The target was the poly A polymerase head domain-containing protein from Brevibacillus.

Target sequence: MGSAWRCAHEDYNQTGMILKRIELLREVSPQVDRLLHDLSSYGNLILIGGAVRDLAESRTPRDYDIIVDAPDTRFAEAFSSFSYKQNRFGGYKLKVDGIEFDIWGIQSNWAFRERLLAPNFENISKGVFFNFDAVSFHLQWQNLDCTYFMEAINSRVLDILLDDEVVWKNPTPEVNVVRAWKIHKTRGLQFSDRLRNYIREWAATADNPQERLVEAERKHYGDGSQLSYDDYSQLLSHVKA

Starting minibinder sequence: MSSEEEKKERIEDKEEELQEKIRKLIRIMSKGDSDDPDDKEEIKSLSVQIKYLFKQLLLAIEEE

Predicted starting complex, target first:
Amino acid sequence: MGSAWRCAHEDYNQTGMILKRIELLREVSPQVDRLLHDLSSYGNLILIGGAVRDLAESRTPRDYDIIVDAPDTRFAEAFSSFSYKQNRFGGYKLKVDGIEFDIWGIQSNWAFRERLLAPNFENISKGVFFNFDAVSFHLQWQNLDCTYFMEAINSRVLDILLDDEVVWKNPTPEVNVVRAWKIHKTRGLQFSDRLRNYIREWAATADNPQERLVEAERKHYGDGSQLSYDDYSQLLSHVKA
Amino acid sequence: MSSEEEKKERIEDKEEELQEKIRKLIRIMSKGDSDDPDDKEEIKSLSVQIKYLFKQLLLAIEEE
Repeated sequence: MGSAWRCAHEDYNQTGMILKRIELLREVSPQVDRLLHDLSSYGNLILIGGAVRDLAESRTPRDYDIIVDAPDTRFAEAFSSFSYKQNRFGGYKLKVDGIEFDIWGIQSNWAFRERLLAPNFENISKGVFFNFDAVSFHLQWQNLDCTYFMEAINSRVLDILLDDEVVWKNPTPEVNVVRAWKIHKTRGLQFSDRLRNYIREWAATADNPQERLVEAERKHYGDGSQLSYDDYSQLLSHVKA
Repeated sequence: MSSEEEKKERIEDKEEELQEKIRKLIRIMSKGDSDDPDDKEEIKSLSVQIKYLFKQLLLAIEEE
């Protein structure tokens, strides 16, 4: 797992692998190609998160999270002819040739919206909750930012990337707790002291914390993946140690 | 060593995903109702996904 990530000075170029796989997607789907082309007329396009990891690891992303670095939401004109849904946070979800896209204006990131960070490419990684999720690929500049992600992999520690002032303004603590446990179980990362404290404080103040985690998992990770009572007990034991 | 084992695992994962998509496509096509508009849309979607997976598989093999 860690040996596949040699993004800075290794013999193999993860940037090139990501770019080739995006080009293949555009080749097989003229509609995806048209979407990305039209979006790019409004601003820079930044692929983020799991999609970047999957492409670098030669896996097919479940969906493509794209940030549009544009001053407003007029970029949505690029997909006005597609069927899409908009969530309460301003993100757009659409499916093109069976490929799922989650498209966001750069101003819609909650840390930028709260004016905690200036909205630019460098700060996108600083605006995500976990170090493990801090991967981004600038489509036009063909730049990969994986610094904080590589720190997570090399240390084998999942940590909160956001500063303390920003962390508890985050609106979805249940989702963060569920995701932390999923990353621990699937990738074997241990929790930092800071992350353990975050989860303990949430659990101590939440009404019916197990029910909240089950609902959060169902809502954000879909059918068939559930936190069991045993998983919740394991999570609590993990963070108390 | 780990690099070669990781490449082999990635290729096997893509082969498995490709087989799953092909099986799903065949299942839809053998229903006998080719005029269902939801099925027609899913066939088109699966066709794109299959092409993408196949090209990715070829790329992974060539990344020696």

All structures and effects described here were computed by structure prediction, and none was measured in a laboratory.

## Mutant 1

In the computational screen, S45Y, K51W, K55F and E63Y were together predicted to weaken binding. On the binder's second helix, Ser45 had hydrogen-bonded to the backbone of target Gly98, Lys51 had lain against target Val28, and Lys55 and Glu63 had formed salt bridges with target Glu27 and Arg21, respectively. Aromatic rings added bulk and could not form those bridges, but the mutant could not be placed reliably, so the cause remained uncertain.

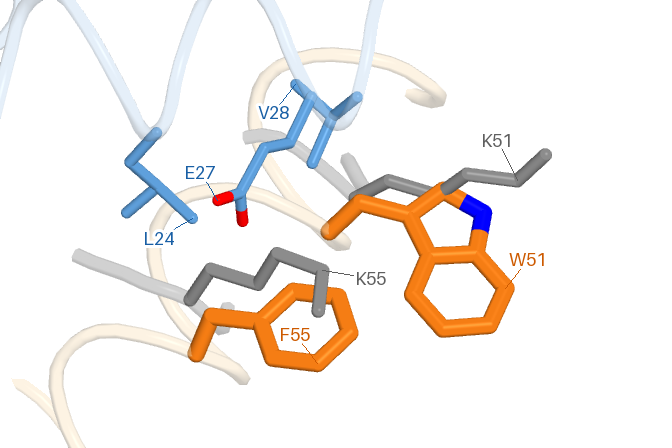
K55F and K51W beside target Leu24, Glu27 and Val28, with old side chains gray, new ones orange and target residues blue. Each close-up shows one of several predicted models, with close polar atoms joined by dashes; the discussion ignores those that don't recur across predictions.

## Mutant 2

The E6L, S45R mutant's predicted grip on the target was looser than the starting design's. Glu6, on the binder's first helix, had hydrogen-bonded to target Ser3, which a leucine side chain cannot do. Arginine may also have been too long for the place Ser45 held beside target Gly98. No dependable model of the complex emerged to test either idea.

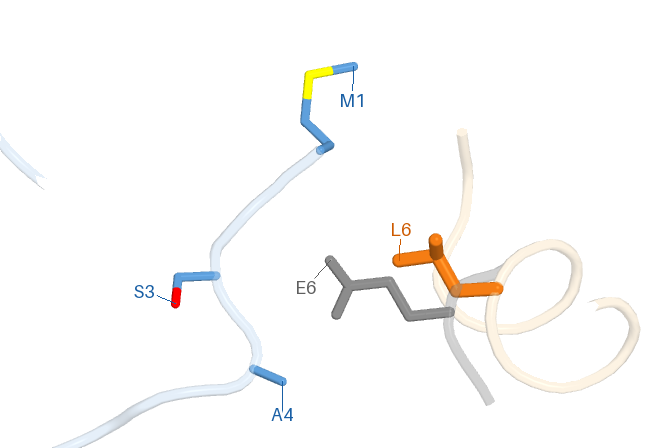
E6L near target Met1, Ser3 and Ala4.

## Mutant 3

The binder bearing D13E, K44H and S45A was predicted to stick to the target better than the starting design, and it became the running best. Binder Asp13 and Lys44 had lacked stable partners. Glu13, one methylene longer, reached target Arg59 to form a salt bridge, and His44 hydrogen-bonded to target Asp97. Ala45 gave up the bond to Gly98 and nestled against Asp97. The gain could not be assigned to any one mutation.

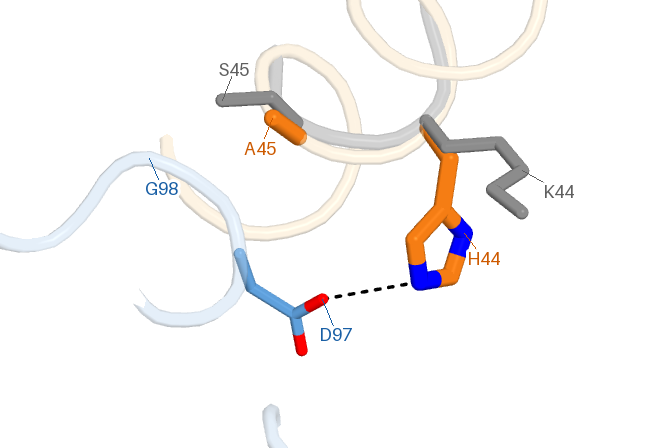
S45A and K44H near target Asp97 and Gly98.

## Mutant 4

E17D, A45V, L59M and E63R were predicted to weaken binding severely, leaving no trustworthy binding geometry. Binder Glu17 had only grazed target Thr60, while Ala45 had rested on target Asp97 and Leu59 on target Lys20 and Arg21. E63R put a positive charge where glutamate had paired with Arg21. Repulsion was thus a plausible contributor, as was crowding by the branched valine.

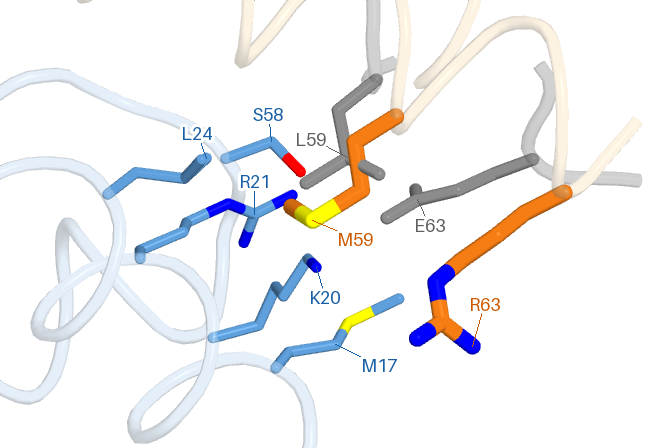
L59M and E63R near target Met17, Lys20, Arg21, Leu24 and Ser58.

## Mutant 5

The E6T, K55F mutant's modelled grip was about the same as before, and the running best was retained. Binder Thr6 lost the hold that glutamate had on target Ser3 and Ala4, and Phe55 kept contact with target Leu24 but not Val28. Binder Leu59 also left target Lys20. New hydrogen bonds from binder Lys14 and Glu63, to target Thr60 and Ser58 respectively, may have offset these losses.

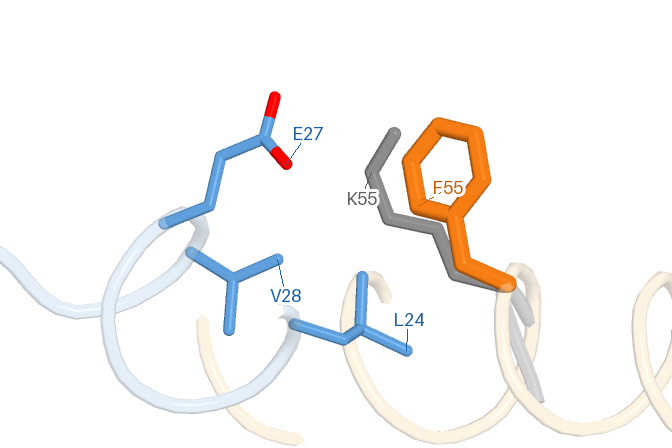
K55F beside target Leu24, Glu27 and Val28.

## Mutant 6

With E6W and K55L, the binder was expected to stick better than the running best, and both mutations were carried forward. Binder Trp6 exchanged a hydrogen bond to the backbone of target Ala4 for packing against Ala4 and Glu57. Leu55 offered target Leu24 a wholly nonpolar partner. Greater hydrophobic burial probably helped, even though binder Arg10 now lay against the like-charged target Arg59.

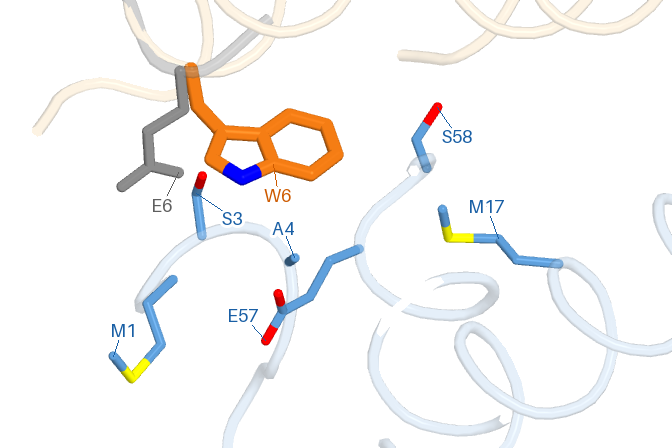
E6W among target Met1, Ser3, Ala4, Met17, Glu57 and Ser58.

## Mutant 7

In the screen, E13A and L59M were predicted to weaken binding. Binder Ala13 could not replace the salt bridge from Glu13 to target Arg59. Binder Leu59 had spanned target Lys20, Arg21 and Leu24, whereas the unbranched methionine met only Lys20. Either lost charge pairing or poorer packing could have accounted for the decline.

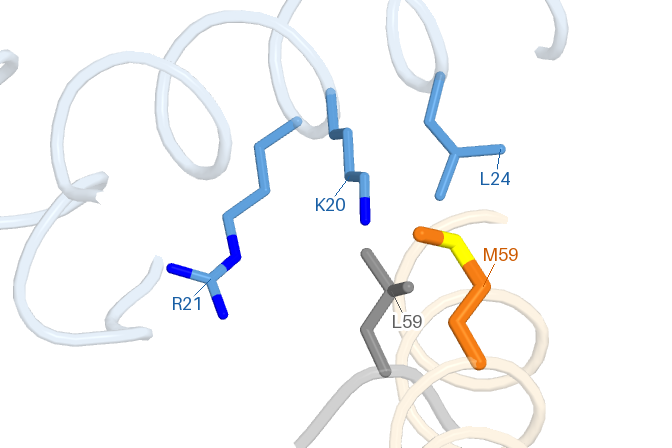
L59M beside target Lys20, Arg21 and Leu24.

## Mutant 8

The predicted grip of the R10L, E13L, K51M, L59G mutant was far looser than before, and its position on the target was unresolved. Replacing binder Arg10 removed a positive charge beside target Arg59, but replacing Glu13 removed that residue's salt-bridge partner. Binder Lys51 had touched target Val28, and glycine at 59 left no side chain to cover target Lys20, Arg21 and Leu24. Glycine may also have destabilized the helix.

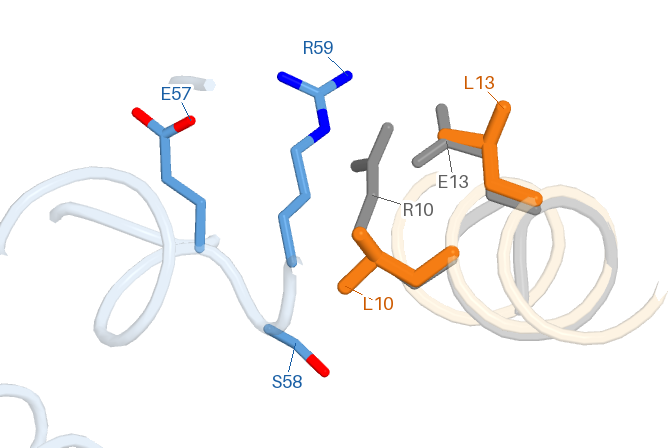
R10L and E13L, laid onto the earlier design's pose, near target Glu57, Ser58 and Arg59.

## Mutant 9

The binder bearing R10M, E17M and L59V was computed to stick worse than the running best. Its Met10 kept contact with target Ser58 but not Arg59, its Met17 settled on target Thr60, and its Lys14 gained a hydrogen bond to Thr60. The shorter Val59, however, reached only target Lys20, losing Arg21 and Leu24. The lost packing may have outweighed any relief of charge repulsion.

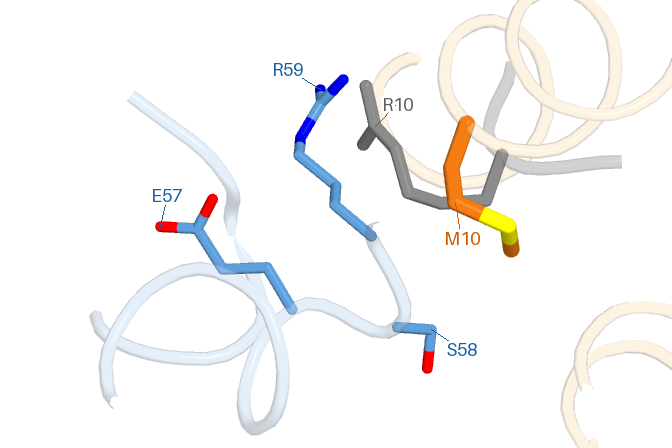
R10M near target Glu57, Ser58 and Arg59.

## Mutant 10

S2W, V48H, K51G and E63F were predicted to weaken binding sharply, and no credible complex was obtained. Binder Ser2 had no lasting contact, but Val48 had fitted among target Val28, Ser29 and Asp97, where the larger, more polar histidine may have sat badly. Glycine removed the side chain that met Val28, and phenylalanine at 63 could not preserve the salt bridge with target Arg21.

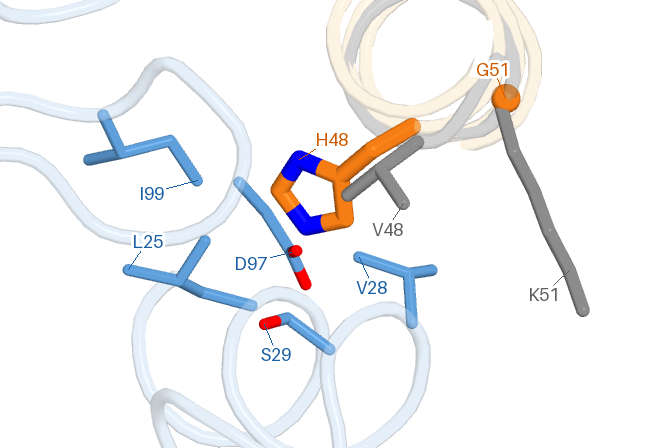
V48H and K51G, laid onto the earlier design's pose, near target Leu25, Val28, Ser29, Asp97 and Ile99.

## Mutant 11

The S3N, R10K mutant's computed grip was looser than before. Binder Asn3 gained a hydrogen bond to target Arg6. Binder Lys10, however, lost the packing that arginine had made against target Ser58 and Arg59, while keeping a positive charge near Arg59. This seemingly conservative exchange probably retained the electrostatic cost without the compensating contact.

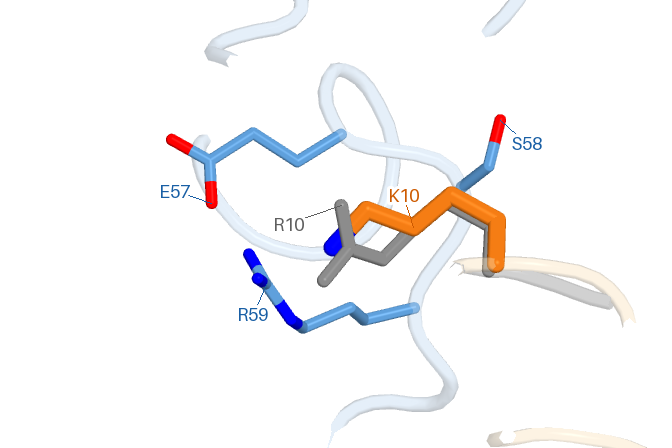
R10K near target Glu57, Ser58 and Arg59.

## Mutant 12

With R10H, E13A, A60Y and E63Q, the binder was predicted to stick far worse than the running best and could not be positioned with any certainty. The mutations took away binder Arg10, which had lain on target Ser58 and Arg59, and the charges with which Glu13 and Glu63 had paired with target Arg59 and Arg21. Tyrosine also added bulk where binder Ala60 had skimmed Arg21 and Ser58. The lost salt bridges were a likely part of the explanation.

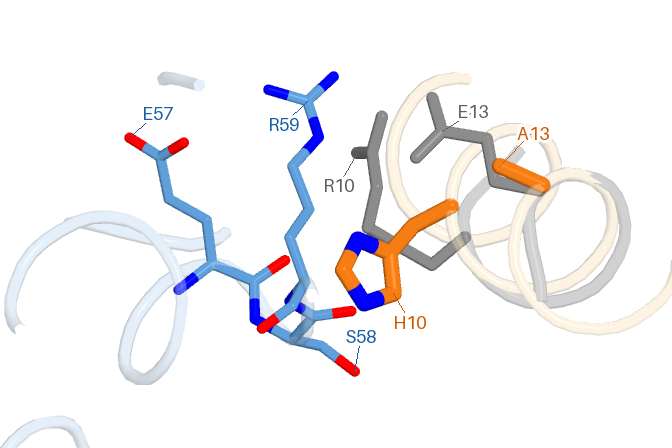
R10H and E13A, laid onto the earlier design's pose, near target Glu57, Ser58 and Arg59.

## Mutant 13

In the screen, R10I, K51A, Q56V and A60H were predicted to strengthen binding, and this mutant became the running best. Binder Ile10 packed against target Arg59 without repelling it, and binder Glu9 gained a salt bridge to the same arginine. His60 hydrogen-bonded to target Arg21 and Ser58, which alanine had only brushed. Ala51 still touched target Val28, while Val56 surrendered glutamine's hydrogen bond to target Thr60.

Elsewhere, binder Trp6 reached target Met17 and binder Lys14 bonded to Thr60, but binder Tyr52 lost its contact with Val28 and its hydrogen bonds to target Tyr64 and the Arg21 backbone. Better complementarity around the target's arginines seemed to outweigh the losses, although no mutation was tested alone.

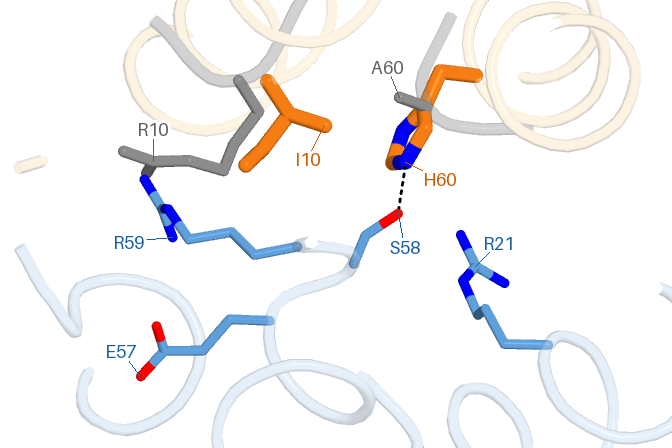
R10I and A60H near target Arg21, Glu57, Ser58 and Arg59.

## Mutant 14

The S30D, Y52F mutant's modelled grip was looser than before. Binder position 30 made no persistent contact in either form. Phe52 kept target Leu24 and Leu25 but traded Arg21 for Thr60. Binder Leu53 and Val56 gained packing, while binder Trp6, Glu9 and Lys14 lost interactions with target Met17, Arg59 and Ser58, respectively. Tyr52 had no stable hydrogen bond to lose, so a shift in the binder's seating was a likelier explanation.

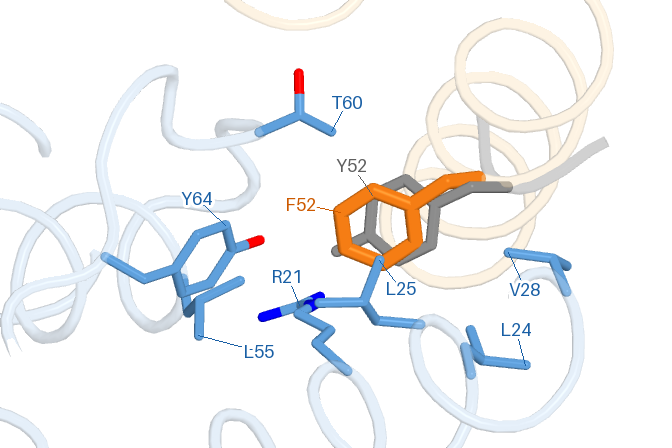
Y52F among target Arg21, Leu24, Leu25, Val28, Leu55, Thr60 and Tyr64.

## Mutant 15

The binder bearing E9Q, I10Q and Q49R was expected to stick far worse than the running best, and its placement was unreliable. Its Glu9 and Ile10 had supplied charge pairing and nonpolar packing to target Arg59, and neutral, polar glutamine was probably a poor substitute for either. Binder Gln49 had hydrogen-bonded to the backbone of target Asp97, a geometry that the longer arginine may not have reproduced.

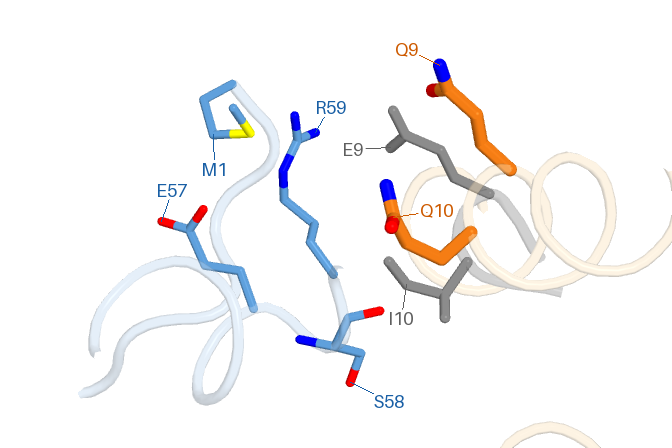
I10Q and E9Q near target Met1, Glu57, Ser58 and Arg59.

## Mutant 16

E9I, E17D, Y52G and L55F were predicted to weaken binding greatly, with no convincing arrangement of the two proteins. Glycine removed the binder ring that had covered target Arg21, Leu24 and Leu25. Isoleucine could not pair with target Arg59, and aspartate may have been too short to keep Glu17's hydrogen bond to target Thr60. Phe55, facing Leu24, was a weaker suspect, having been tolerated in mutant 5.

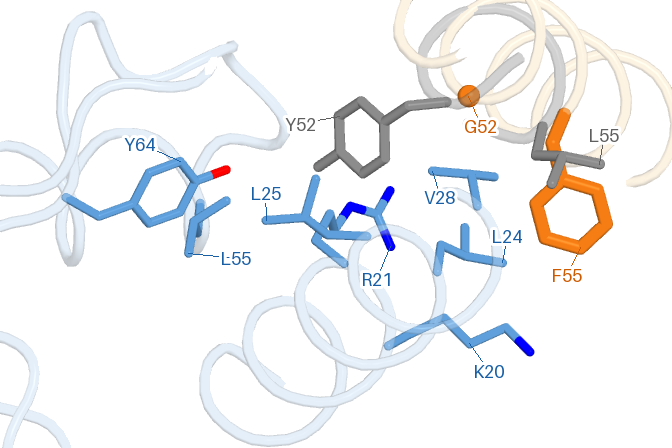
Y52G and L55F, laid onto the earlier design's pose, near target Lys20, Arg21, Leu24, Leu25, Val28, Leu55 and Tyr64.

## Mutant 17

The K14L, K31S mutant's predicted grip was about as tight as before, and the running best stood. Binder Leu14 gave up lysine's hydrogen bonds to target Ser58 and Thr60, and loop position 31 stayed out of steady contact. Binder Trp6, Ala51 and Leu59 lost some packing. In possible compensation, binder Glu17 packed on Thr60 and Tyr52 hydrogen-bonded to target Arg21.

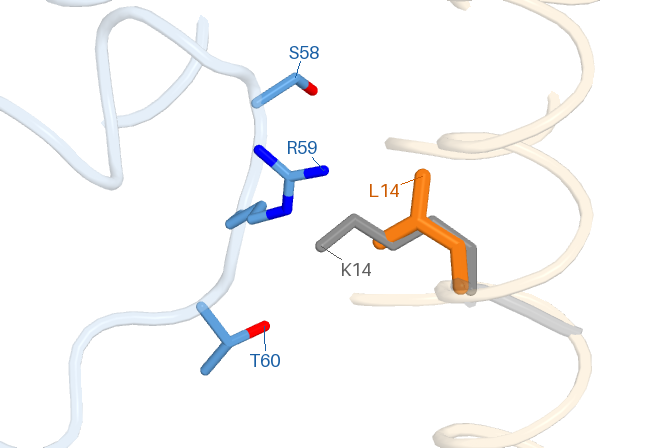
K14L beside target Ser58, Arg59 and Thr60.

## Mutant 18

With E9Q, E17D and L59Y, the binder was predicted to stick far worse than the running best. The mutations neutralized a partner of target Arg59, shortened a partner of target Thr60, and put a large ring where leucine had fitted against target Lys20 and Leu24. Without a reliable model of the complex, their effects could not be separated.

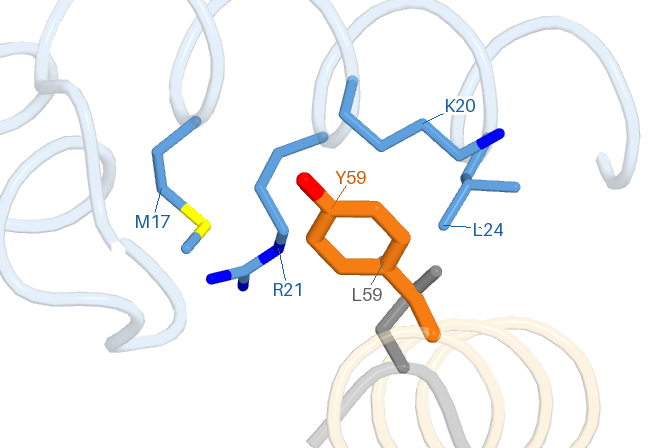
L59Y near target Met17, Lys20, Arg21 and Leu24.

## What the predictions favored

The best design overall was mutant 13, which carried E6W, R10I, D13E, K44H, S45A, K51A, K55L, Q56V and A60H. It was predicted to bind far better than the starting design, through a confidently modelled interface.

Final sequence: MSSEEWKKEIIEEKEEELQEKIRKLIRIMSKGDSDDPDDKEEIHALSVQIAYLFLVLLLHIEEE

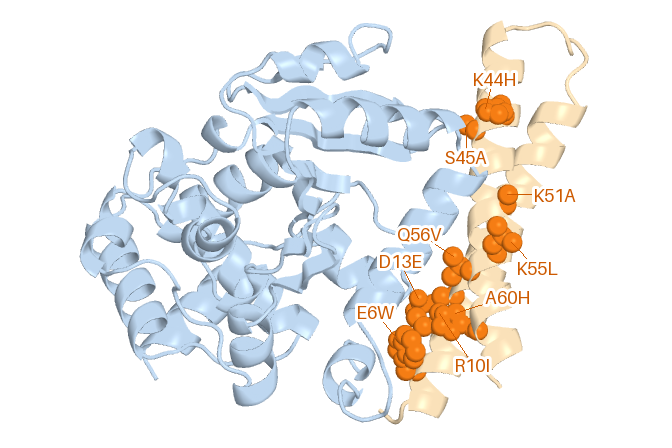
The final complex, with the target pale blue, the binder pale orange and side chains that differ from the start as orange spheres.

On the binder's first helix, the predictions favored glutamates at 9 and 13 to pair with target Arg59, an uncharged isoleucine at 10 to pack against it, and glutamate at 17 to reach target Thr60. Tryptophan at 6 covered target Ser3, Ala4, Tyr12, Met17 and Glu57. Lys14 supplied hydrogen bonds but appeared replaceable.

On the second helix, they favored Val48, Ala51, Tyr52, Leu55 and Leu59 as a largely nonpolar face against the target surface around Leu24, Leu25 and Val28. Target Asp97 was served by a small side chain at 45 and hydrogen-bonding residues at 44 and 49, and target Arg21 and Ser58 by histidine at 60.

Because mutations always came in groups, these preferences were inferences. The predictions counselled against enlarging Ala45, replacing Tyr52 or Leu59, shortening Glu17, putting glycine in the contact helix, and removing the acidic side chains at 9, 13 and 63 that had paired with the target's arginines.